A nanobody against antibiotic biosynthesis monooxygenase

The starting design is a 121-residue nanobody that sets all three of its CDR loops against the antibiotic biosynthesis monooxygenase of Tritonibacter multivorans. Every structure and outcome here is a computer prediction, untested in the lab.

Target sequence: MPQVVEVTVRPQLEHYGDVVAHIADMIEETKVFPGCLGASMTRDIGSYQIFVTHNWDSIAALDHYLETRASSGDFDFFSRWLMDEPSFKTFAQDDLQDSAEACALTTRVKKGG

Starting nanobody: QVQLVESGGGLVQAGGSLRLSCAASGFIYAVWRMEWYRQAPGKEREGVASILSGGHGTRYADSVKGRFTISRDNAKNTVYLQMNSLKPEDTAVYYCNVYALQPSARMEDYWGQGTQVTVSA

Residues are numbered sequentially along each chain, without an antibody numbering scheme. In CDR1, Tyr29 lies on a target helix, Trp32 reaches from the target's Phe75 to Pro86, and Arg33 forms a salt bridge with its Glu85. CDR2 hydrogen-bonds to the target around Ser79, while CDR3 covers the strand residue Phe88. Each variant is compared with the reference, the best design so far.

The first variant is L52T in CDR2, where the leucine grazes the target's loop residues Met83, Asp84 and Glu85. Predicted affinity falls. Thr52 makes no stable contact, and although the binder's Trp32 gains the target's Phe88, its His56 loses a hydrogen bond to the target's Leu82 backbone. A short, polar side chain may support this part of CDR2 less well.

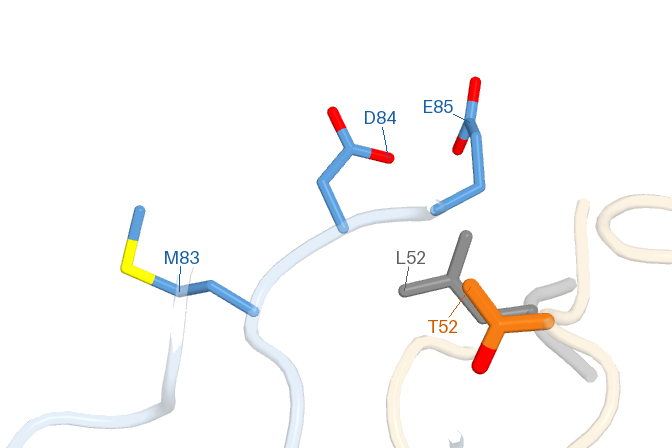
L52T beside Met83, Asp84 and Glu85, with the old side chain in gray, the new one in orange and target residues in blue. Only one of the repeated predictions is pictured each time, with dashes for its possible hydrogen bonds; a bond that most other predictions lack is treated as absent in the text.

Y99L+S104G changes CDR3, where Tyr99 packs against the target's Glu85 and the backbone of Ser104 hydrogen-bonds to its Asp63 and Thr90. The pair is computed to be favorable and becomes the reference. Both positions keep those contacts, and the binder's Trp32 adds packing against the target's Phe88. Smaller side chains may let the loop settle more comfortably, but neither substitution can be credited alone.

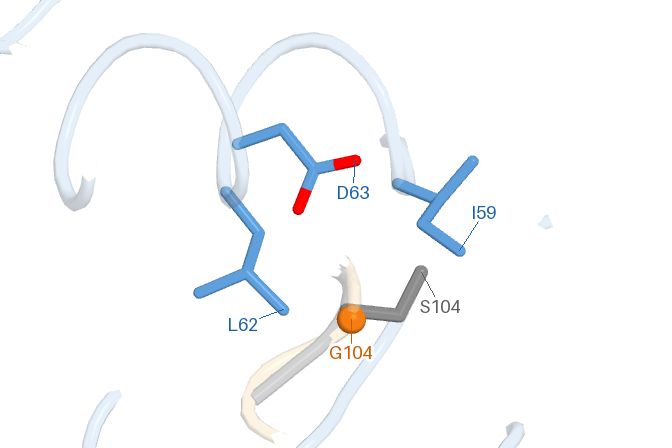
S104G near the target's Ile59, Leu62 and Asp63.

G54A+L101P alters a CDR2 glycine that skims the target's Ser79 and Arg80, and a CDR3 leucine that packs against its Phe75 and Phe88. The result is a large predicted loss, with no reliable placement of the nanobody. Both substitutions restrict the backbone, and proline also gives up leucine's reach, so either could be responsible.

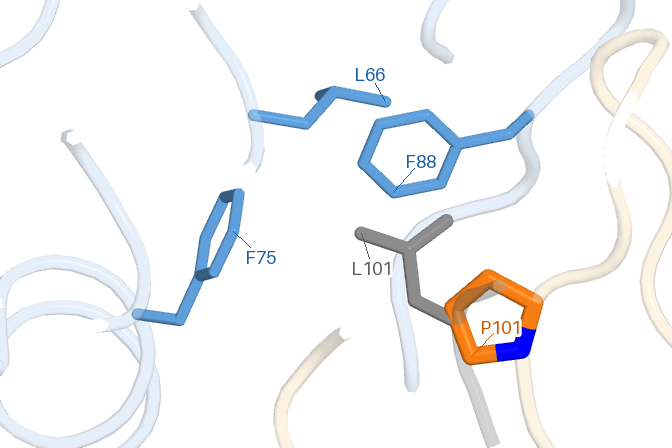
L101P overlaid on the earlier design's pose, with the target's Leu66, Phe75 and Phe88.

In A30I+G104N, the CDR1 alanine being replaced rests on the target's Phe75, and the glycine makes the backbone bonds to its Asp63 and Thr90. This is predicted to be neutral, so the reference stays. Ile30 extends to the target's Asp76, and Asn104 keeps the backbone bonds. Both sites seem to have spare room, though opposing effects could be cancelling.

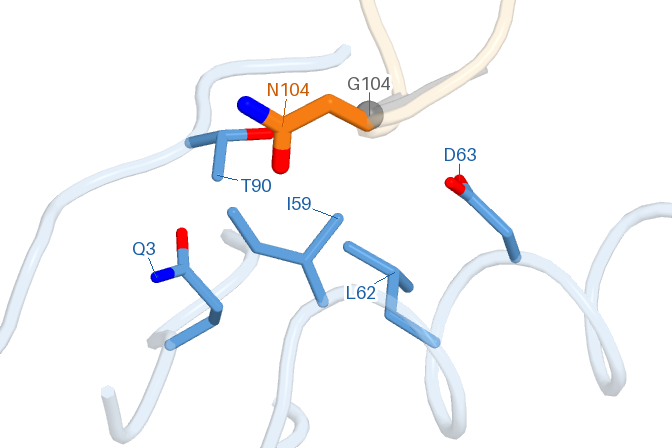
G104N among the target's Gln3, Ile59, Leu62, Asp63 and Thr90.

L101F puts an aromatic ring in place of the leucine that lies against the target's Phe75 and Phe88. It is computed to be unfavorable. Phe101 packs on the target's Leu66 and Ala70 instead, and the nanobody shifts. New contacts form elsewhere, but the binder's Tyr29, Ala30 and Trp32 lose the target's Leu66, Phe75 and Ser79, respectively. The ring is probably too bulky for leucine's place and displaces CDR1.

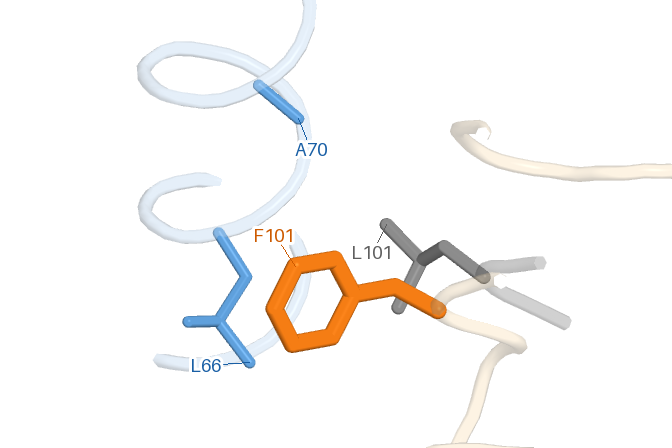
L101F with the target's Leu66 and Ala70, the old binder overlaid on the new pose.

Y29W enlarges the CDR1 tyrosine, which in the reference packs along the target's Leu66, Glu67 and Ala70 and hydrogen-bonds to the backbone of Asp63. Predicted affinity drops. Trp29 packs against Asp63, Leu66 and Glu67, but the hydrogen bond and the Ala70 contact are gone. Tryptophan supplies plenty of surface, yet apparently cannot put a donor where tyrosine holds its hydroxyl.

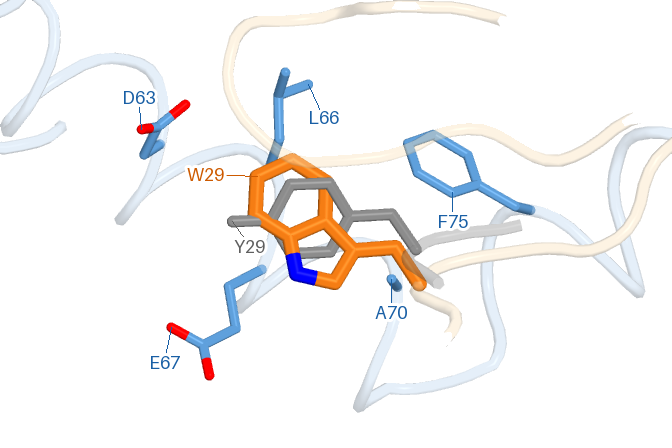
Y29W against the target's Asp63, Leu66, Glu67, Ala70 and Phe75.

Y29F removes only the hydroxyl from that tyrosine, the likely donor to the target's Asp63 backbone. The substitution is predicted to be strongly deleterious, and no dependable pose emerges. This suggests that the hydroxyl helps fix the ring on the helix. Tryptophan also lacks the bond and still docks, however, so the missing bond does not fully explain the severity.

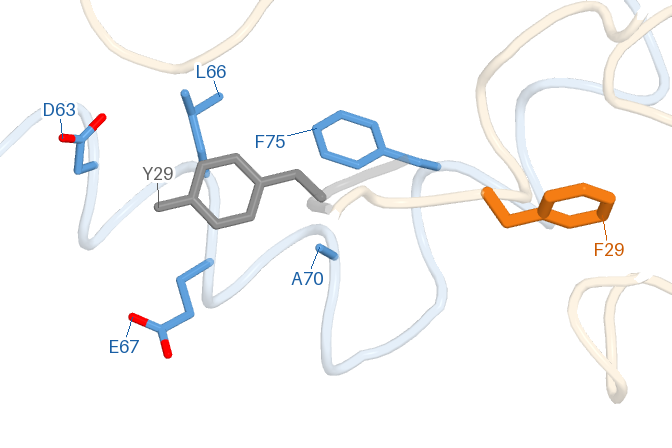
Y29F overlaid on the earlier design's pose, with the target's Asp63, Leu66, Glu67, Ala70 and Phe75.

L52I swaps the CDR2 leucine, now packed against the target's Asp84, for its isomer. Predicted affinity is essentially unchanged, and the reference keeps leucine. Ile52 touches both Leu82 and Asp84 on the target. Since isoleucine branches as threonine does, the earlier predicted loss more likely reflects threonine's smaller size or polarity than its branching.

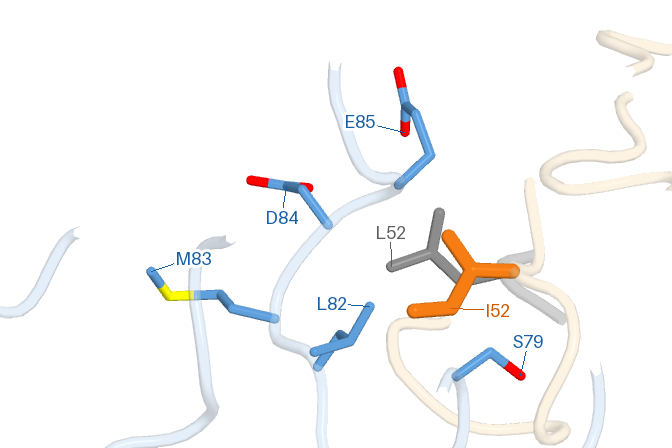
L52I beside the target's Ser79, Leu82, Met83, Asp84 and Glu85.

Y29F+G104F places phenylalanine at two binder positions that hydrogen-bond to the target's Asp63, the glycine also bonding to Thr90. The combination is computed to be highly unfavorable, leaving the nanobody's position uncertain. Y29F does this alone, so we learn only that Phe104 does not rescue it.

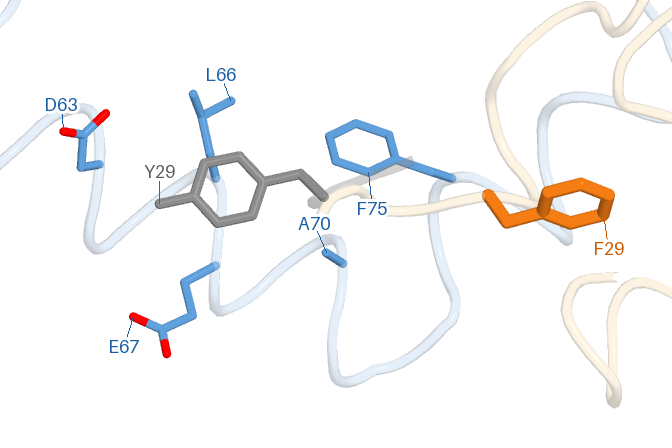
Y29F from this pair, overlaid on the earlier design's pose, with the target's Asp63, Leu66, Glu67, Ala70 and Phe75.

Y29F+G54S combines the same change to the helix-bound tyrosine with a serine for the glycine near the target's Ser79 and Arg80. Predicted affinity falls steeply, again without a trustworthy pose. The tyrosine substitution is enough to account for that, which leaves the effect of Ser54 unknown.

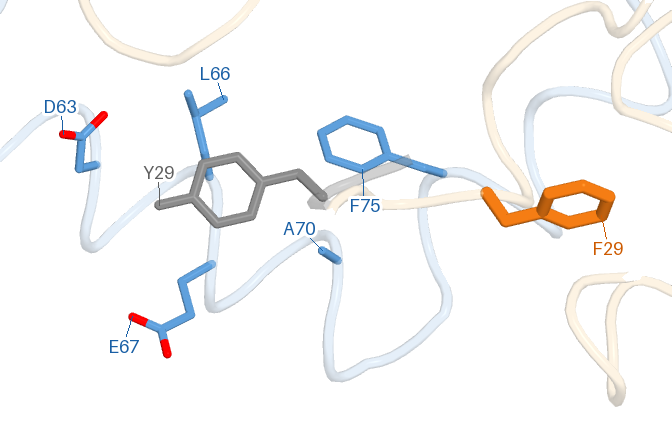
Y29F from the variant with G54S, overlaid on the earlier design's pose, with the target's Asp63, Leu66, Glu67, Ala70 and Phe75.

G104Y adds a large side chain to the glycine whose backbone bonds to the target's Asp63 and Thr90. The predicted effect is neutral, and it is not carried forward. Tyr104 keeps those bonds, hydrogen-bonds to the target's Gln3 and packs against Gln3, Ile59 and Thr90. Meanwhile the binder's Met107 gains the target's Glu85, and Ala105 loses its Val5. The backbone seems to do the essential work here, with extra side-chain contacts bringing no net benefit.

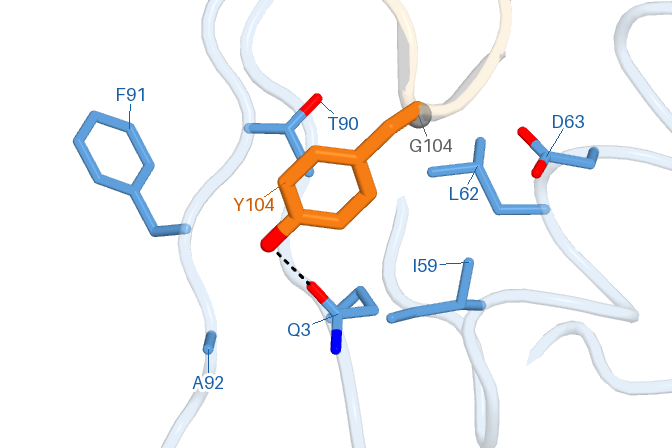
G104Y among the target's Gln3, Ile59, Leu62, Asp63, Thr90, Phe91 and Ala92.

L52Q+M107L replaces the leucine on the target's Asp84 and a CDR3 methionine on its Phe88. Together they give a predicted loss. Leu107 still packs on Phe88, while Gln52 only brushes the loop from Met83 to Glu85. A polar residue at 52 is a plausible cause, as with threonine, but Leu107 may share the blame.

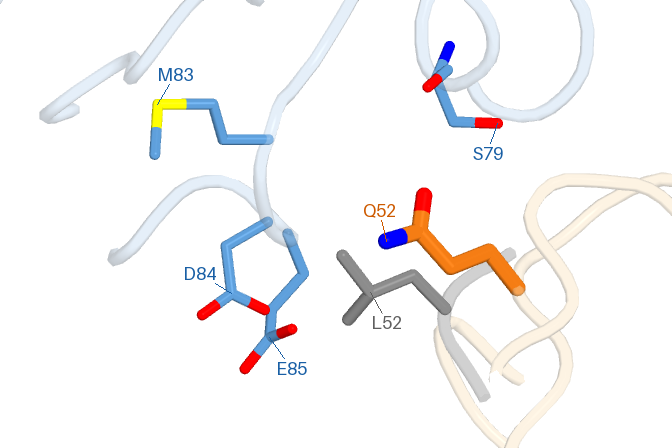
L52Q near the target's Ser79, Met83, Asp84 and Glu85.

P103R changes a CDR3 proline that makes only glancing contact with the target's Asp63. It is predicted to be beneficial and joins the reference. Arg103 packs against Asp63, though no salt bridge is seen. A positive charge should suit a helix bearing Asp63 and Glu67, and removing proline may also ease the neighboring backbone.

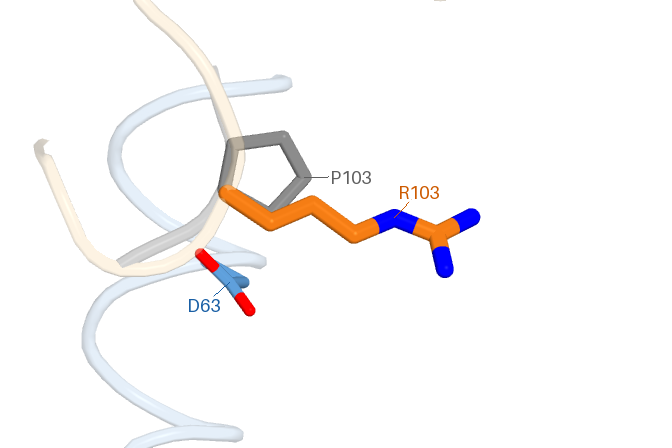
P103R next to the target's Asp63.

M107F exchanges the flexible methionine on the target's Phe88 for a rigid ring. The predicted loss is large. Phe107 still meets Phe88, but the pose moves: the binder's Tyr29 leaves the target's Ala70, and Ser53 and Gly54 lose their hydrogen bonds to its Ser79. Fitting the ring in appears to pull the other loops out of position.

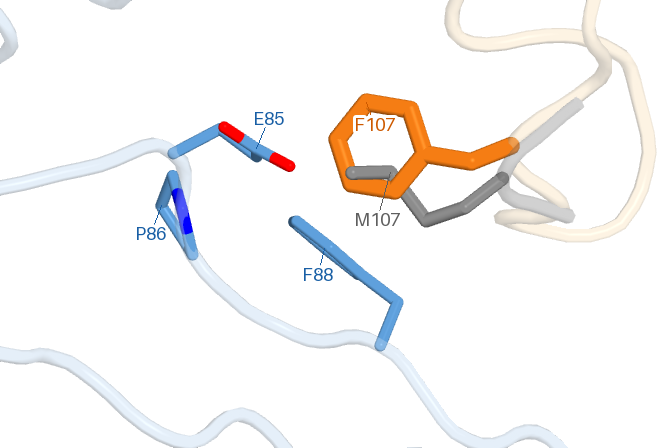
M107F beside the target's Glu85, Pro86 and Phe88.

L101V shortens the leucine that spans the target's Phe75 and Phe88. Predicted affinity declines. Val101 has no lasting contact with the target, and the binder's Tyr29 loses both its hydrogen bond and its packing on the target's Ala70, despite small gains elsewhere. With valine apparently too short and phenylalanine too bulky, this site seems to select closely for size.

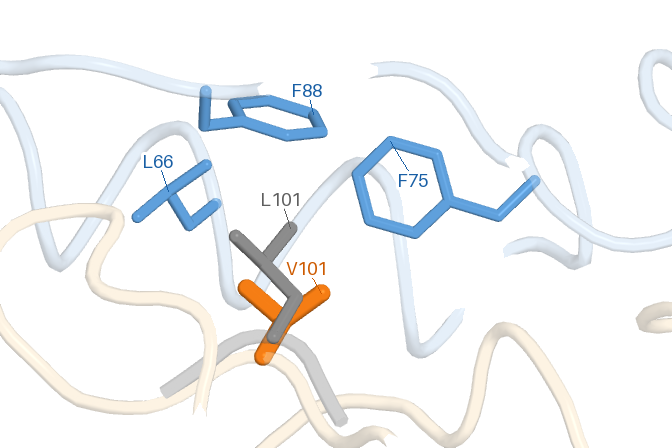
L101V with the target's Leu66, Phe75 and Phe88.

A30F enlarges the CDR1 alanine resting on the target's Phe75. Predicted affinity rises, making this the new reference. Phe30 packs against Phe75 and Asp76, the framework residue Asn74 gains a hydrogen bond to Asp76, and Met107 reaches the target's Glu85, although Gly54 loses its backbone bond to Ser79. Isoleucine touched the same target residues in a neutral pair, so the benefit may come from a broad aromatic face meeting Phe75.

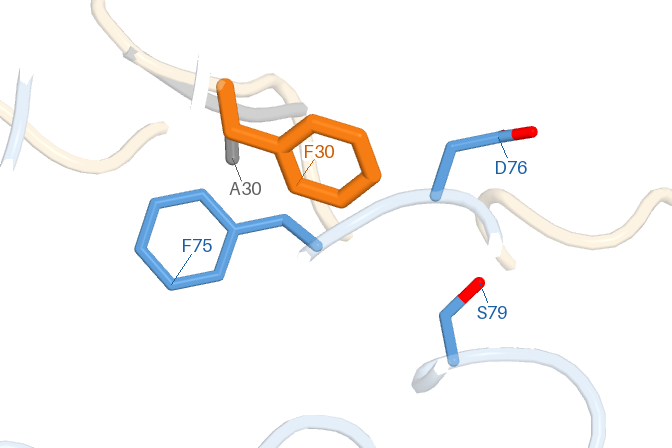
A30F against the target's Phe75, Asp76 and Ser79.

Y29A+S53L removes the tyrosine ring from the target helix and replaces the CDR2 serine that hydrogen-bonds to the target's Ser79. The pair is predicted to be deleterious. Both new residues make only faint contact, and the binder's Asn74 loses its bond to Asp76. The binder's Phe27 and Arg103 engage the target's Glu67, the latter through a salt bridge, which may partly offset the lost packing and hydrogen bonds. The contacts do not settle why this variant holds a pose when Y29F does not.

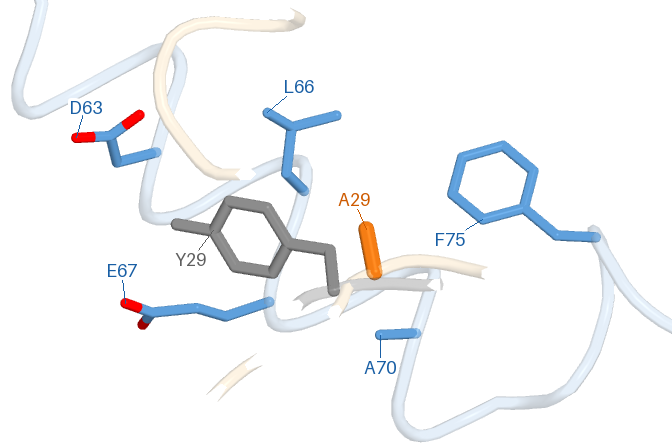
Y29A with the target's Asp63, Leu66, Glu67, Ala70 and Phe75.

A105I builds out a CDR3 alanine that packs against the target's strand residue Val5. It is computed to be strongly unfavorable. Ile105 touches the target's Val5, Leu62, Leu66, Phe88 and Thr90, which looks like a good hydrophobic match, so the contacts alone do not explain the result. The branched side chain may crowd a space better suited to a methyl group.

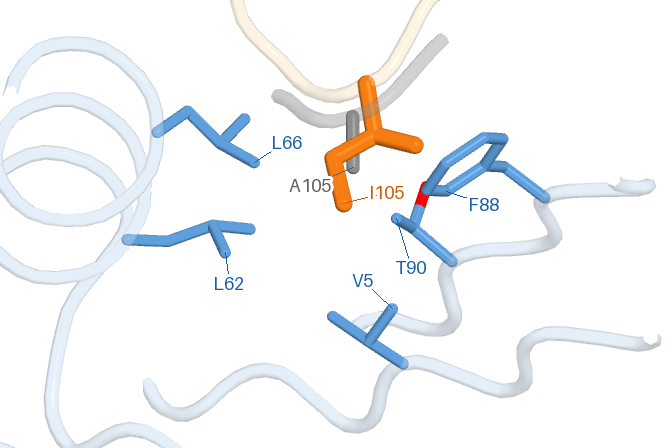
A105I among the target's Val5, Leu62, Leu66, Phe88 and Thr90.

The best design overall carries A30F+Y99L+P103R+S104G. It shows a large predicted gain over the starting nanobody, and its interface is modelled with confidence.

Final nanobody: QVQLVESGGGLVQAGGSLRLSCAASGFIYFVWRMEWYRQAPGKEREGVASILSGGHGTRYADSVKGRFTISRDNAKNTVYLQMNSLKPEDTAVYYCNVLALQRGARMEDYWGQGTQVTVSA

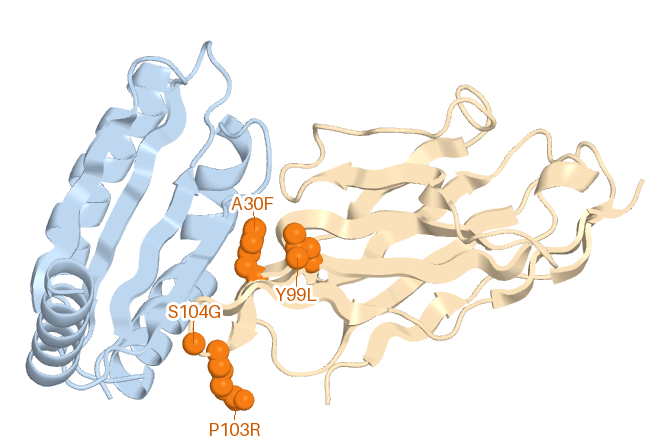
The final complex, with the target in pale blue, the nanobody in pale orange and side chains that differ from the start as orange spheres.

The predictions favor a binder that fits closely over the target's Phe75 and Phe88 while holding the helix from Asp63 to Ala70. On the binder, that means tyrosine at 29 for its ring and hydroxyl, phenylalanine at 30, leucine at 101, a small alanine at 105 and a flexible methionine at 107. Arginine suits 103, beside the acidic helix, and leucine or isoleucine suits 52. Position 104 contributes backbone hydrogen bonds and accepts varied side chains, with its glycine and Leu99 favored as a pair.

Trp32, Ser53, His56 and the salt bridges from Arg33 and Arg59 to the target's Glu85 and Asp84 complete the modelled interface, though none was varied alone. The predictions argue against replacing Tyr29, putting a polar residue at 52, resizing Leu101, or adding bulk at 105 or a ring at 107. Extra contacts are not enough on this target, and the favored substitutions leave CDR1 and CDR3 seated where they were.